The target is a DUF3253 domain-containing protein from Rhodobacterales.

Target sequence: MGTIAHPTDEAIATLMLDLALRRGRGKTFCPSEVARGLAADWRPLMPRVRAVAAVHPDIEAVQKGVPVDPQAARGPIRLRLRERGRMADPAGRVL

Starting nanobody, numbered sequentially along the chain: EVQLVESGGGLVQAGGSLRLSCVASGITISNDFMAWYRQPPGNERDWVATIIGDLLIYADSVKGRFTVSRDNAKNTLYLQMNSLEPEDTATYYCWDYSYDIWGQGTLVTVSS

Predicted complex (target, then binder):
Amino acid sequence: MGTIAHPTDEAIATLMLDLALRRGRGKTFCPSEVARGLAADWRPLMPRVRAVAAVHPDIEAVQKGVPVDPQAARGPIRLRLRERGRMADPAGRVL
Amino acid sequence: EVQLVESGGGLVQAGGSLRLSCVASGITISNDFMAWYRQPPGNERDWVATIIGDLLIYADSVKGRFTVSRDNAKNTLYLQMNSLEPEDTATYYCWDYSYDIWGQGTLVTVSS
């Protein structure tokens, strides 16, 4: 009888975006911040956090400043707001 | 010195309601990244809900029945629990991300 209150991918994605916005454009945060906010035993949640990051339209994963596939990359990754997809503006400021 | 103290637990019949309080001292919690967790007897601590600023996220098992709120004047985080079920029986804890601290917990027992 493990955790009965598993977060959904939607909950992970929602918190992930909020943390990225609070950190600010051009800055990174550790994906463990997402997991820690949604599970007491957070480490088993990390593969799902990486999977959500991989498909999140507004989030990109990086290693040493270079965009990576968060599910394929080995070792620690960081998350940040995606430069162009996040701030696409009808007035063209991002584009 | 930073401290979180939960209160408001007790014995309640299924279908009933309780409001839990988490009073913070040594910090101001007005925008803090905080959460409620619960530990059912003999089980691991499970996630219930998260608040960061005005964002609220709930576990599916409590969505629609539980509500988190924050009273800045009282420096207190609340968990309003409605439509309680026996499966909600647990010790409830509040947690603050920035200080990585937990309260002592408050026991909720829901009888059928």
């Amino acid at each position: 009888m493990g955790t009965i209150a598993h977060p959904t991918d939607e909950a992970i994605a929602t918190l992930m975006l909020d943390l990225a916005l609070r950190r600010g454009r051009g800055k990174t945060f550790c994906p463990s911040e997402v997991a820690r906010g949604l599970a007491a035993d957070w480490r088993p949640l990390m593969p799902r956090v990486r999977a959500v990051a991989a498909v999140h339209p507004d989030i990109e994963a990086v290693q040493k400043g270079v965009p990576v596939d968060p599910q394929a990359a080995r070792g620690p990754i960081r998350l940040r707001l995606r430069e162009r997809g996040r701030m696409a503006d009808p007035a063209g400021r991002v584009l | 010195e930073v401290q979180l103290v939960e209160s408001g637990g007790g014995l309640v019949q299924a279908g009933g309601s309780l409001r839990l309080s988490c009073v913070a001292s040594g910090i101001t919690i007005s925008n803090d990244f905080m959460a409620w967790y619960r530990q059912p007897p003999g089980n691991e601590r499970d996630w219930v809900a998260t608040i960061i600023g005005d964002l609220l996220i709930y576990a599916d098992s409590v969505k629609g029945r539980f509500t988190v709120s924050r009273d800045n004047a009282k420096n207190t985080l609340y968990l309003q629990m409605n439509s309680l079920e026996p499966e909600d029986t647990a010790t409830y804890y509040c947690w603050d991300y920035s200080y990585d601290i937990w309260g002592q917990g408050t026991l909720v027992t829901v009888s059928s």

All structures and binding effects described here came from computational prediction, not from laboratory measurement.

## Trial 1: I57L

The I57L mutation in the nanobody's CDR2 made the modelled interaction much weaker. Ile57 had rested against the target's helical residues Ala11 and Leu15, whereas leucine reached Thr14 instead. The two side chains are equally large, so the position of the branch probably mattered. The starting design remained the parent sequence.

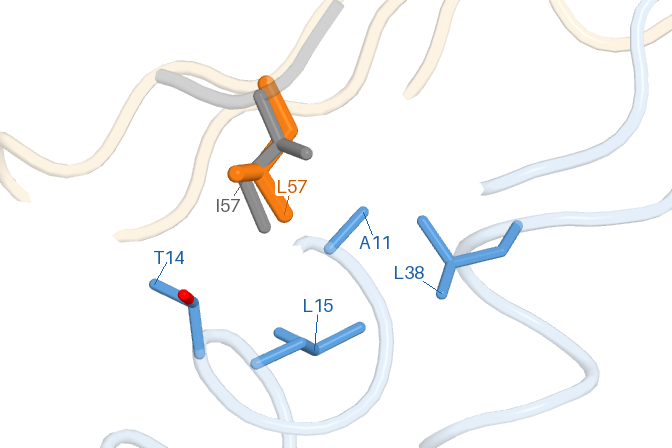
I57L near target Ala11, Thr14, Leu15 and Leu38, with the old side chain gray, the new one orange and target residues blue. Only one of the repeated predictions is pictured each time, with dashes for its possible hydrogen bonds; the text follows the consensus of the predictions, so the two can differ.

## Trial 2: Y97W

Y97W, in CDR3, came out far behind in the prediction and was dropped. Tyr97 had lain against the target's Glu33 and Arg36, whose long side chains offer carbon surface to a flat ring. With tryptophan the nanobody could not be placed reliably, perhaps because the larger ring did not fit.

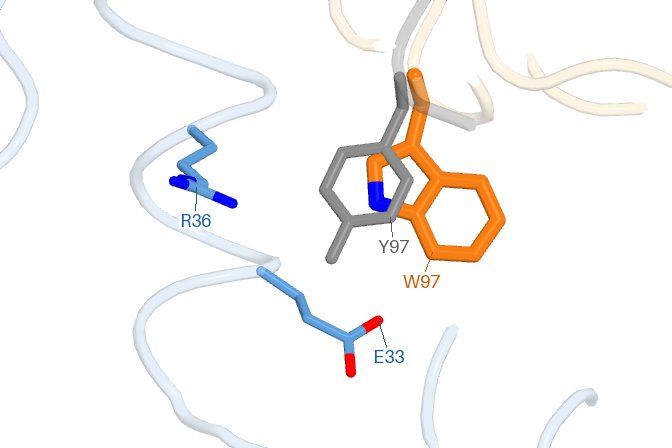
Y97W overlaid on the parent's pose, with target Glu33 and Arg36.

## Trial 3: L55K

L55K, in CDR2, was expected to reduce affinity sharply and was discarded. Leu55 had covered the target's Thr14, Leu15 and Asp18, but lysine kept only Asp18, without forming a salt bridge.

Nearby, the nanobody's Ile52 lost its backbone hydrogen bond to target Arg22, while Asn31 gained one. Ile52 also picked up target Leu19, and Ile57 picked up Thr14. These additions apparently could not replace leucine's nonpolar cover.

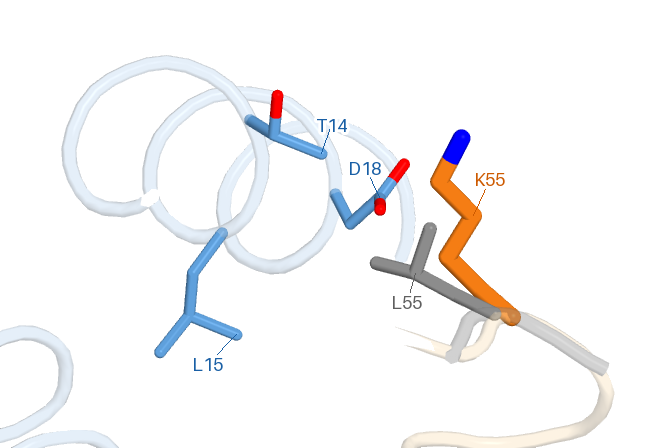
L55K beside target Thr14, Leu15 and Asp18.

## Trial 4: Y97L

By the score, the CDR3 mutation Y97L was far inferior to the parent sequence. It removed the ring that met target Glu33 and Arg36, and no dependable binding arrangement emerged. A shorter, purely nonpolar side chain may have been a poor partner for these charged residues.

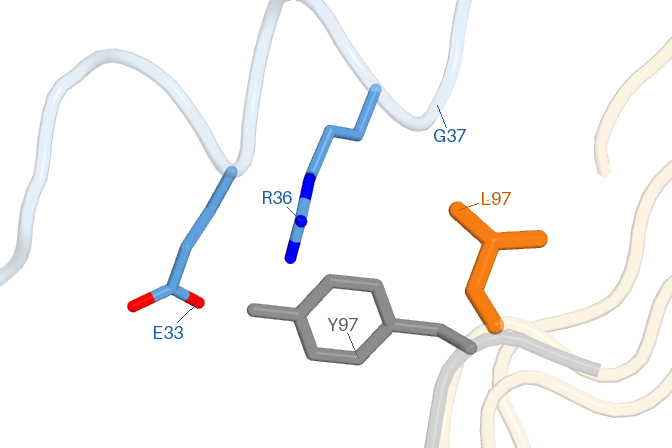
Y97L overlaid on the parent's pose, with target Glu33, Arg36 and Gly37.

## Trial 5: T50N

With T50N in CDR2, the modelled interaction became much weaker, so threonine stayed. Thr50 had hydrogen-bonded to the backbone of target Gly37, and the mutant's placement was uncertain. Asparagine can also donate hydrogen bonds, but its different reach may not have suited a partner fixed in the backbone.

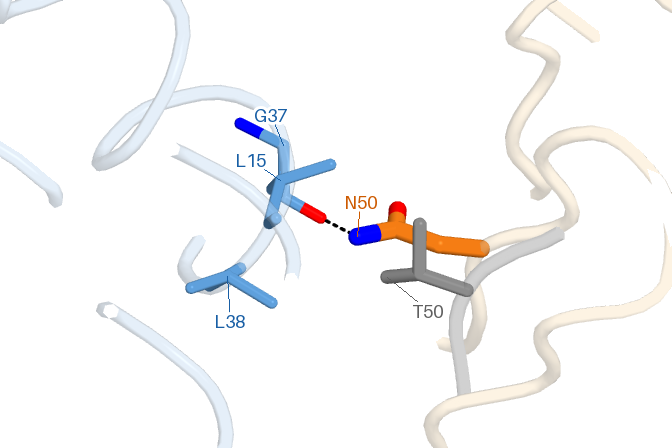
T50N among target Leu15, Gly37 and Leu38.

## Trial 6: G53N

The CDR2 mutation G53N fell far behind in the prediction and was not kept. Gly53 had only grazed target Arg22, yet asparagine left the complex without a trustworthy model. So little original contact could not explain so large a loss.

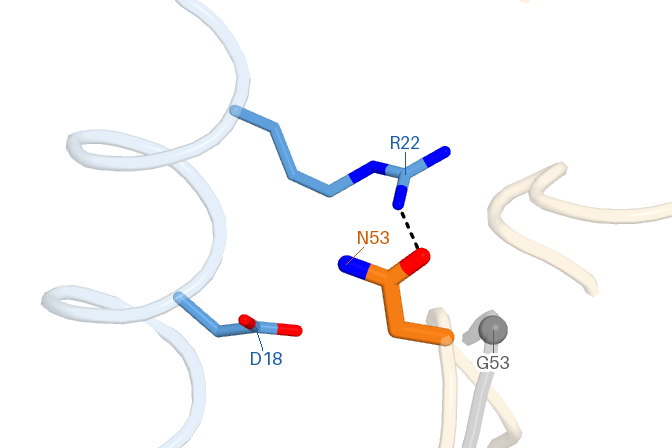
G53N near target Asp18 and Arg22.

## Trial 7: L55W

L55W was expected to reduce affinity greatly, and CDR2 kept its leucine. Where Leu55 had fitted against target Thr14, Leu15 and Asp18, tryptophan gave no reliable arrangement. Together with the lysine result, this suggested a need for a nonpolar side chain of moderate size.

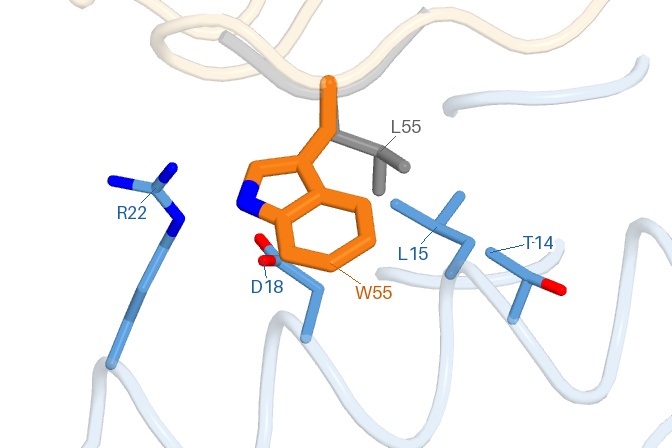
L55W overlaid on the parent's pose, with target Thr14, Leu15, Asp18 and Arg22.

## Trial 8: Y97I

Y97I proved far inferior by the score and was set aside. The CDR3 tyrosine's contacts with target Glu33 and Arg36 gave way to an uncertain complex. Like leucine, isoleucine lacks both a flat face and a polar tip, and either absence could have mattered.

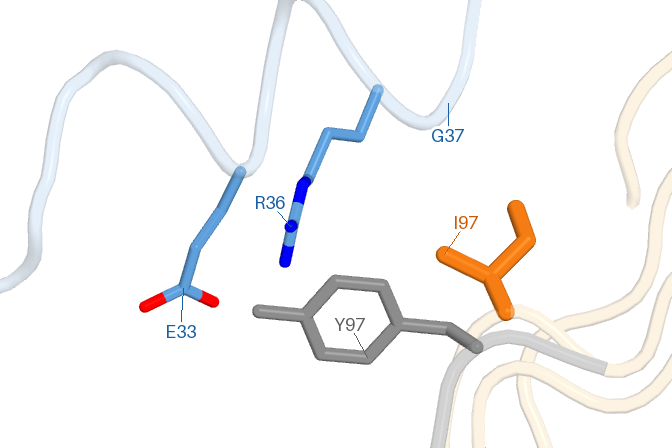
Y97I overlaid on the parent's pose, with target Glu33, Arg36 and Gly37.

## Trial 9: Y97F

Y97F weakened the modelled interaction severely, leaving the parent sequence unchanged. Phenylalanine retained the CDR3 ring that had faced target Glu33 and Arg36, but the nanobody's position was again unresolved. Only the hydroxyl had been removed, which suggested that it mattered, although no hydrogen bond from it to the target had been seen.

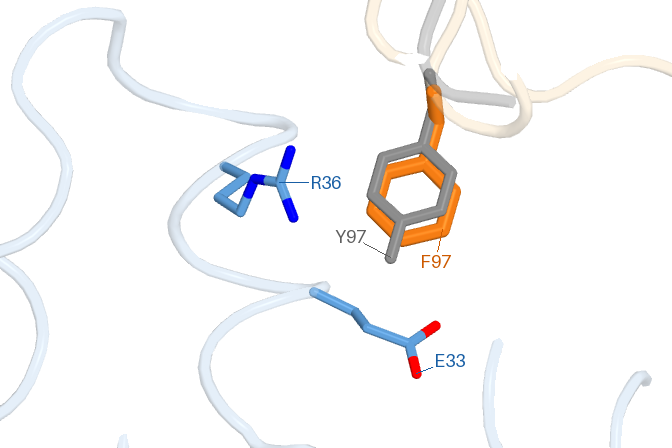
Y97F beside target Glu33 and Arg36.

## Trial 10: W95F

In CDR3, W95F came out far behind in the prediction and was rejected. Trp95 had spread over target Arg36 and Gly37, and the mutant could not be positioned with confidence. Glycine leaves the helix backbone exposed, and a broad indole probably covered it better than a smaller ring could.

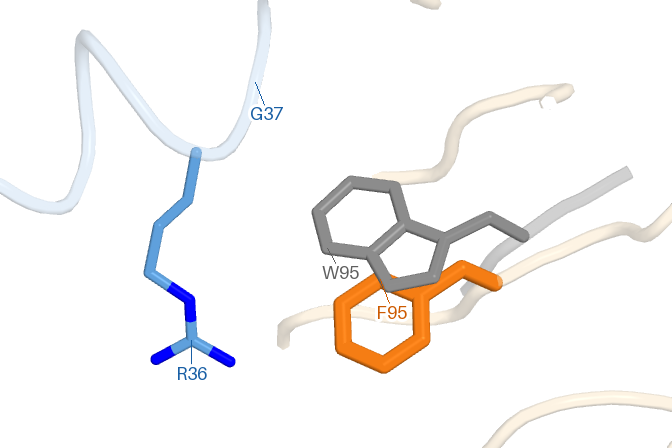
W95F beside target Arg36 and Gly37.

## Trial 11: G53A

G53A was expected to reduce affinity and was not carried forward, though the loss was milder than with asparagine. Like glycine, alanine at this CDR2 position just brushed target Arg22. It may have restricted the loop while offering nothing in return, but the contacts did not reveal a cause.

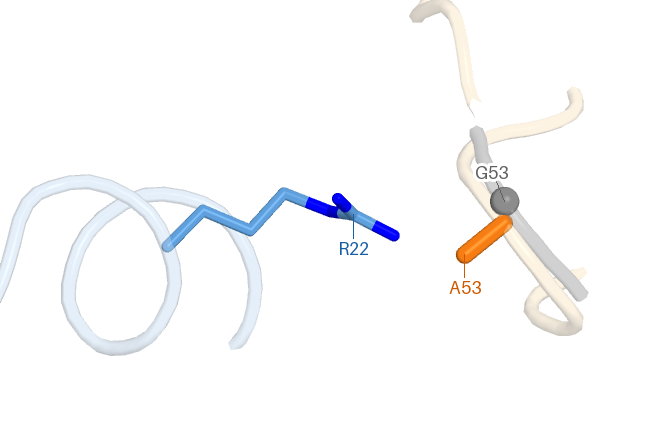
G53A near target Arg22.

## Trial 12: I52H

I52H, in CDR2, made the modelled interaction stronger and entered the parent sequence. Ile52 had leaned on target Arg22 and hydrogen-bonded to it through its own backbone. Histidine kept those contacts and added side-chain hydrogen bonds to target Asp18 and Arg22.

An imidazole can both donate and accept hydrogen bonds, which plausibly suited this pair of opposite charges. The gain came despite the nanobody's Leu55 losing touch with target Thr14.

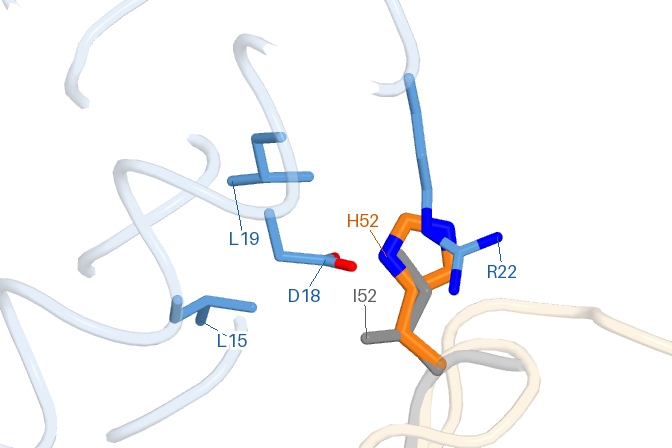
I52H among target Leu15, Asp18, Leu19 and Arg22.

## Trial 13: D54E

Added to the I52H parent sequence, D54E came out about level in the prediction and was not adopted. Both acids at this CDR2 position made only marginal contact with target Arg22. The extra methylene produced no salt bridge, consistent with a position at the fringe of the interface.

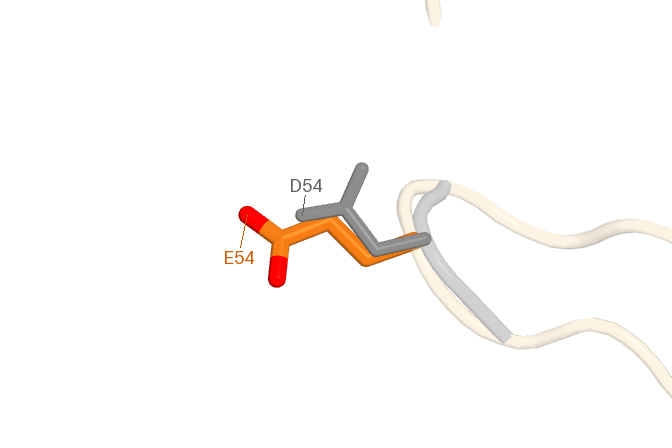
D54E, with no target residue close enough to be drawn.

## Trial 14: G53W

G53W was superior by the score and joined I52H in the parent sequence. Glycine had hardly reached target Arg22, but tryptophan settled against it, while the nanobody's His52 lost its backbone hydrogen bond to that residue.

Indole rings pair well with arginine, and that contact may have repaid a cost of replacing glycine that alanine and asparagine could not. However, those mutations had been tried before His52 was present, so the comparison was imperfect.

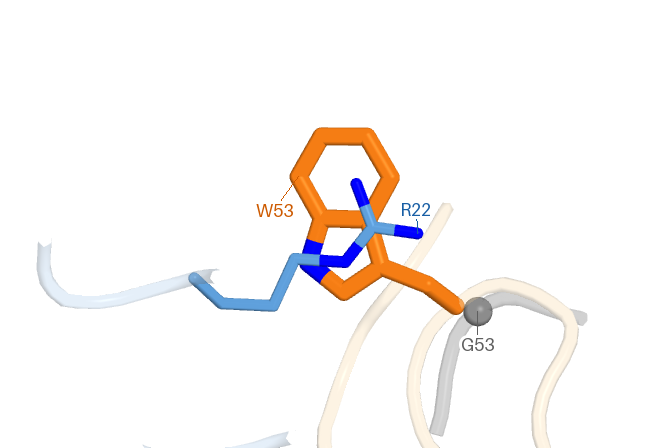
G53W beside target Arg22.

## Trial 15: F33L

The CDR1 mutation F33L was expected to enhance affinity and was carried forward with I52H and G53W. The nanobody's Phe33 had touched target Leu15, Leu19, Glu33 and Gly37. Leucine kept all but Leu19, which the nanobody's His52 now contacted.

Framework Trp47 also lost its hydrogen bond to the backbone of target Gly37. The smaller side chain may have let its neighbours settle more comfortably, though the contacts alone did not account for the gain.

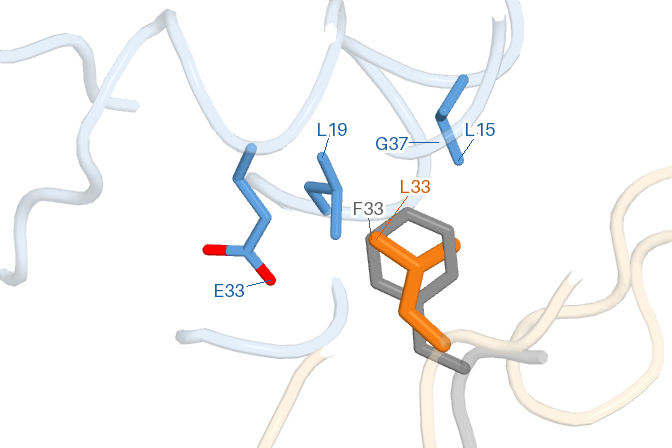
F33L among target Leu15, Leu19, Glu33 and Gly37.

## Trial 16: L33W

After L33W in CDR1, the modelled interaction was far weaker, so leucine was retained. Leu33 had nestled among target Leu15, Glu33 and Gly37, whereas tryptophan yielded no credible placement. The order of leucine, then phenylalanine, then tryptophan suggested limited room here.

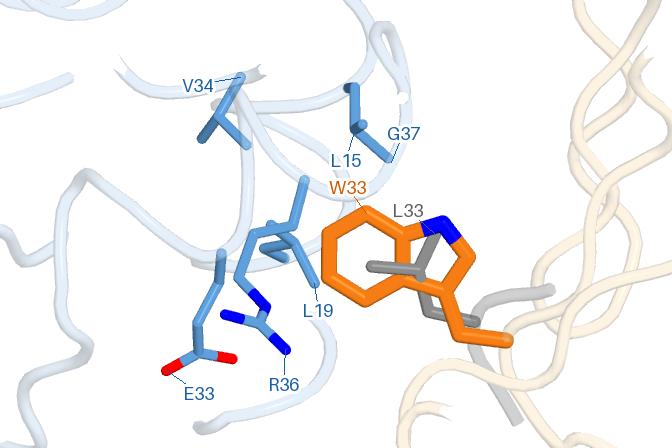
L33W among target Leu15, Leu19, Glu33, Val34, Arg36 and Gly37.

## The resulting design

The best design combined F33L, I52H and G53W. It came out far ahead of the starting nanobody in the prediction, with a confidently modelled interface.

Final sequence: EVQLVESGGGLVQAGGSLRLSCVASGITISNDLMAWYRQPPGNERDWVATIHWDLLIYADSVKGRFTVSRDNAKNTLYLQMNSLEPEDTATYYCWDYSYDIWGQGTLVTVSS

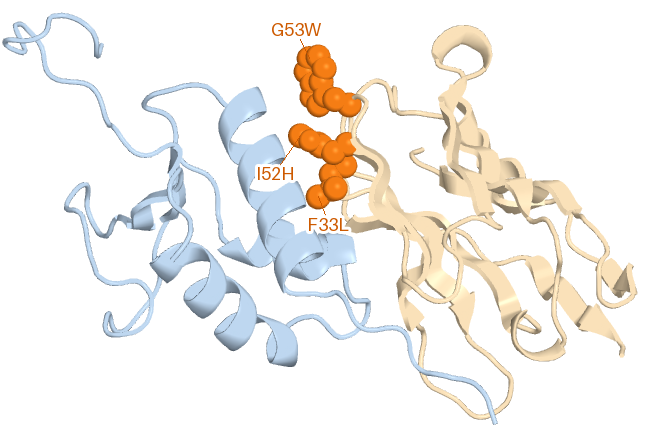
The whole final complex, with the target pale blue, the nanobody pale orange and the side chains that differ from the start as orange spheres.

## What the predictions favored

Along the target helix from Ala11 to Arg22, the predictions favored matching the local chemistry. The nanobody's Ile57 and Leu55 supplied medium-sized nonpolar cover around target Ala11, Thr14 and Leu15. At the charged end, its His52 hydrogen-bonded to target Asp18 and Trp53 lay against Arg22. Nanobody position 33, between target Leu15 and Gly37, did best with a compact leucine.

Around target Glu33, Arg36 and Gly37, the predictions favored keeping the nanobody's Trp95, Tyr97 with its hydroxyl, and Thr50 with its hydrogen bond to the Gly37 backbone. In the final model, CDR3 Asp100 also formed a salt bridge with target Arg36.

The framework contributed too, though these positions were never mutated. Tyr37 hydrogen-bonded to the backbone of target Arg36 and Ala39, and Trp47 met target Pro7 and Leu38. Arg45 and Trp102 touched target Ala40, and Asp46 touched target Ile4.

In the nanobody, the predictions disfavored tryptophan at 33 or 55, lysine at 55, alanine or asparagine at 53, asparagine at 50 and every replacement tried at 97. Even the conservative mutations I57L, W95F and Y97F carried large predicted losses, so chemical similarity alone was a poor guide at this interface.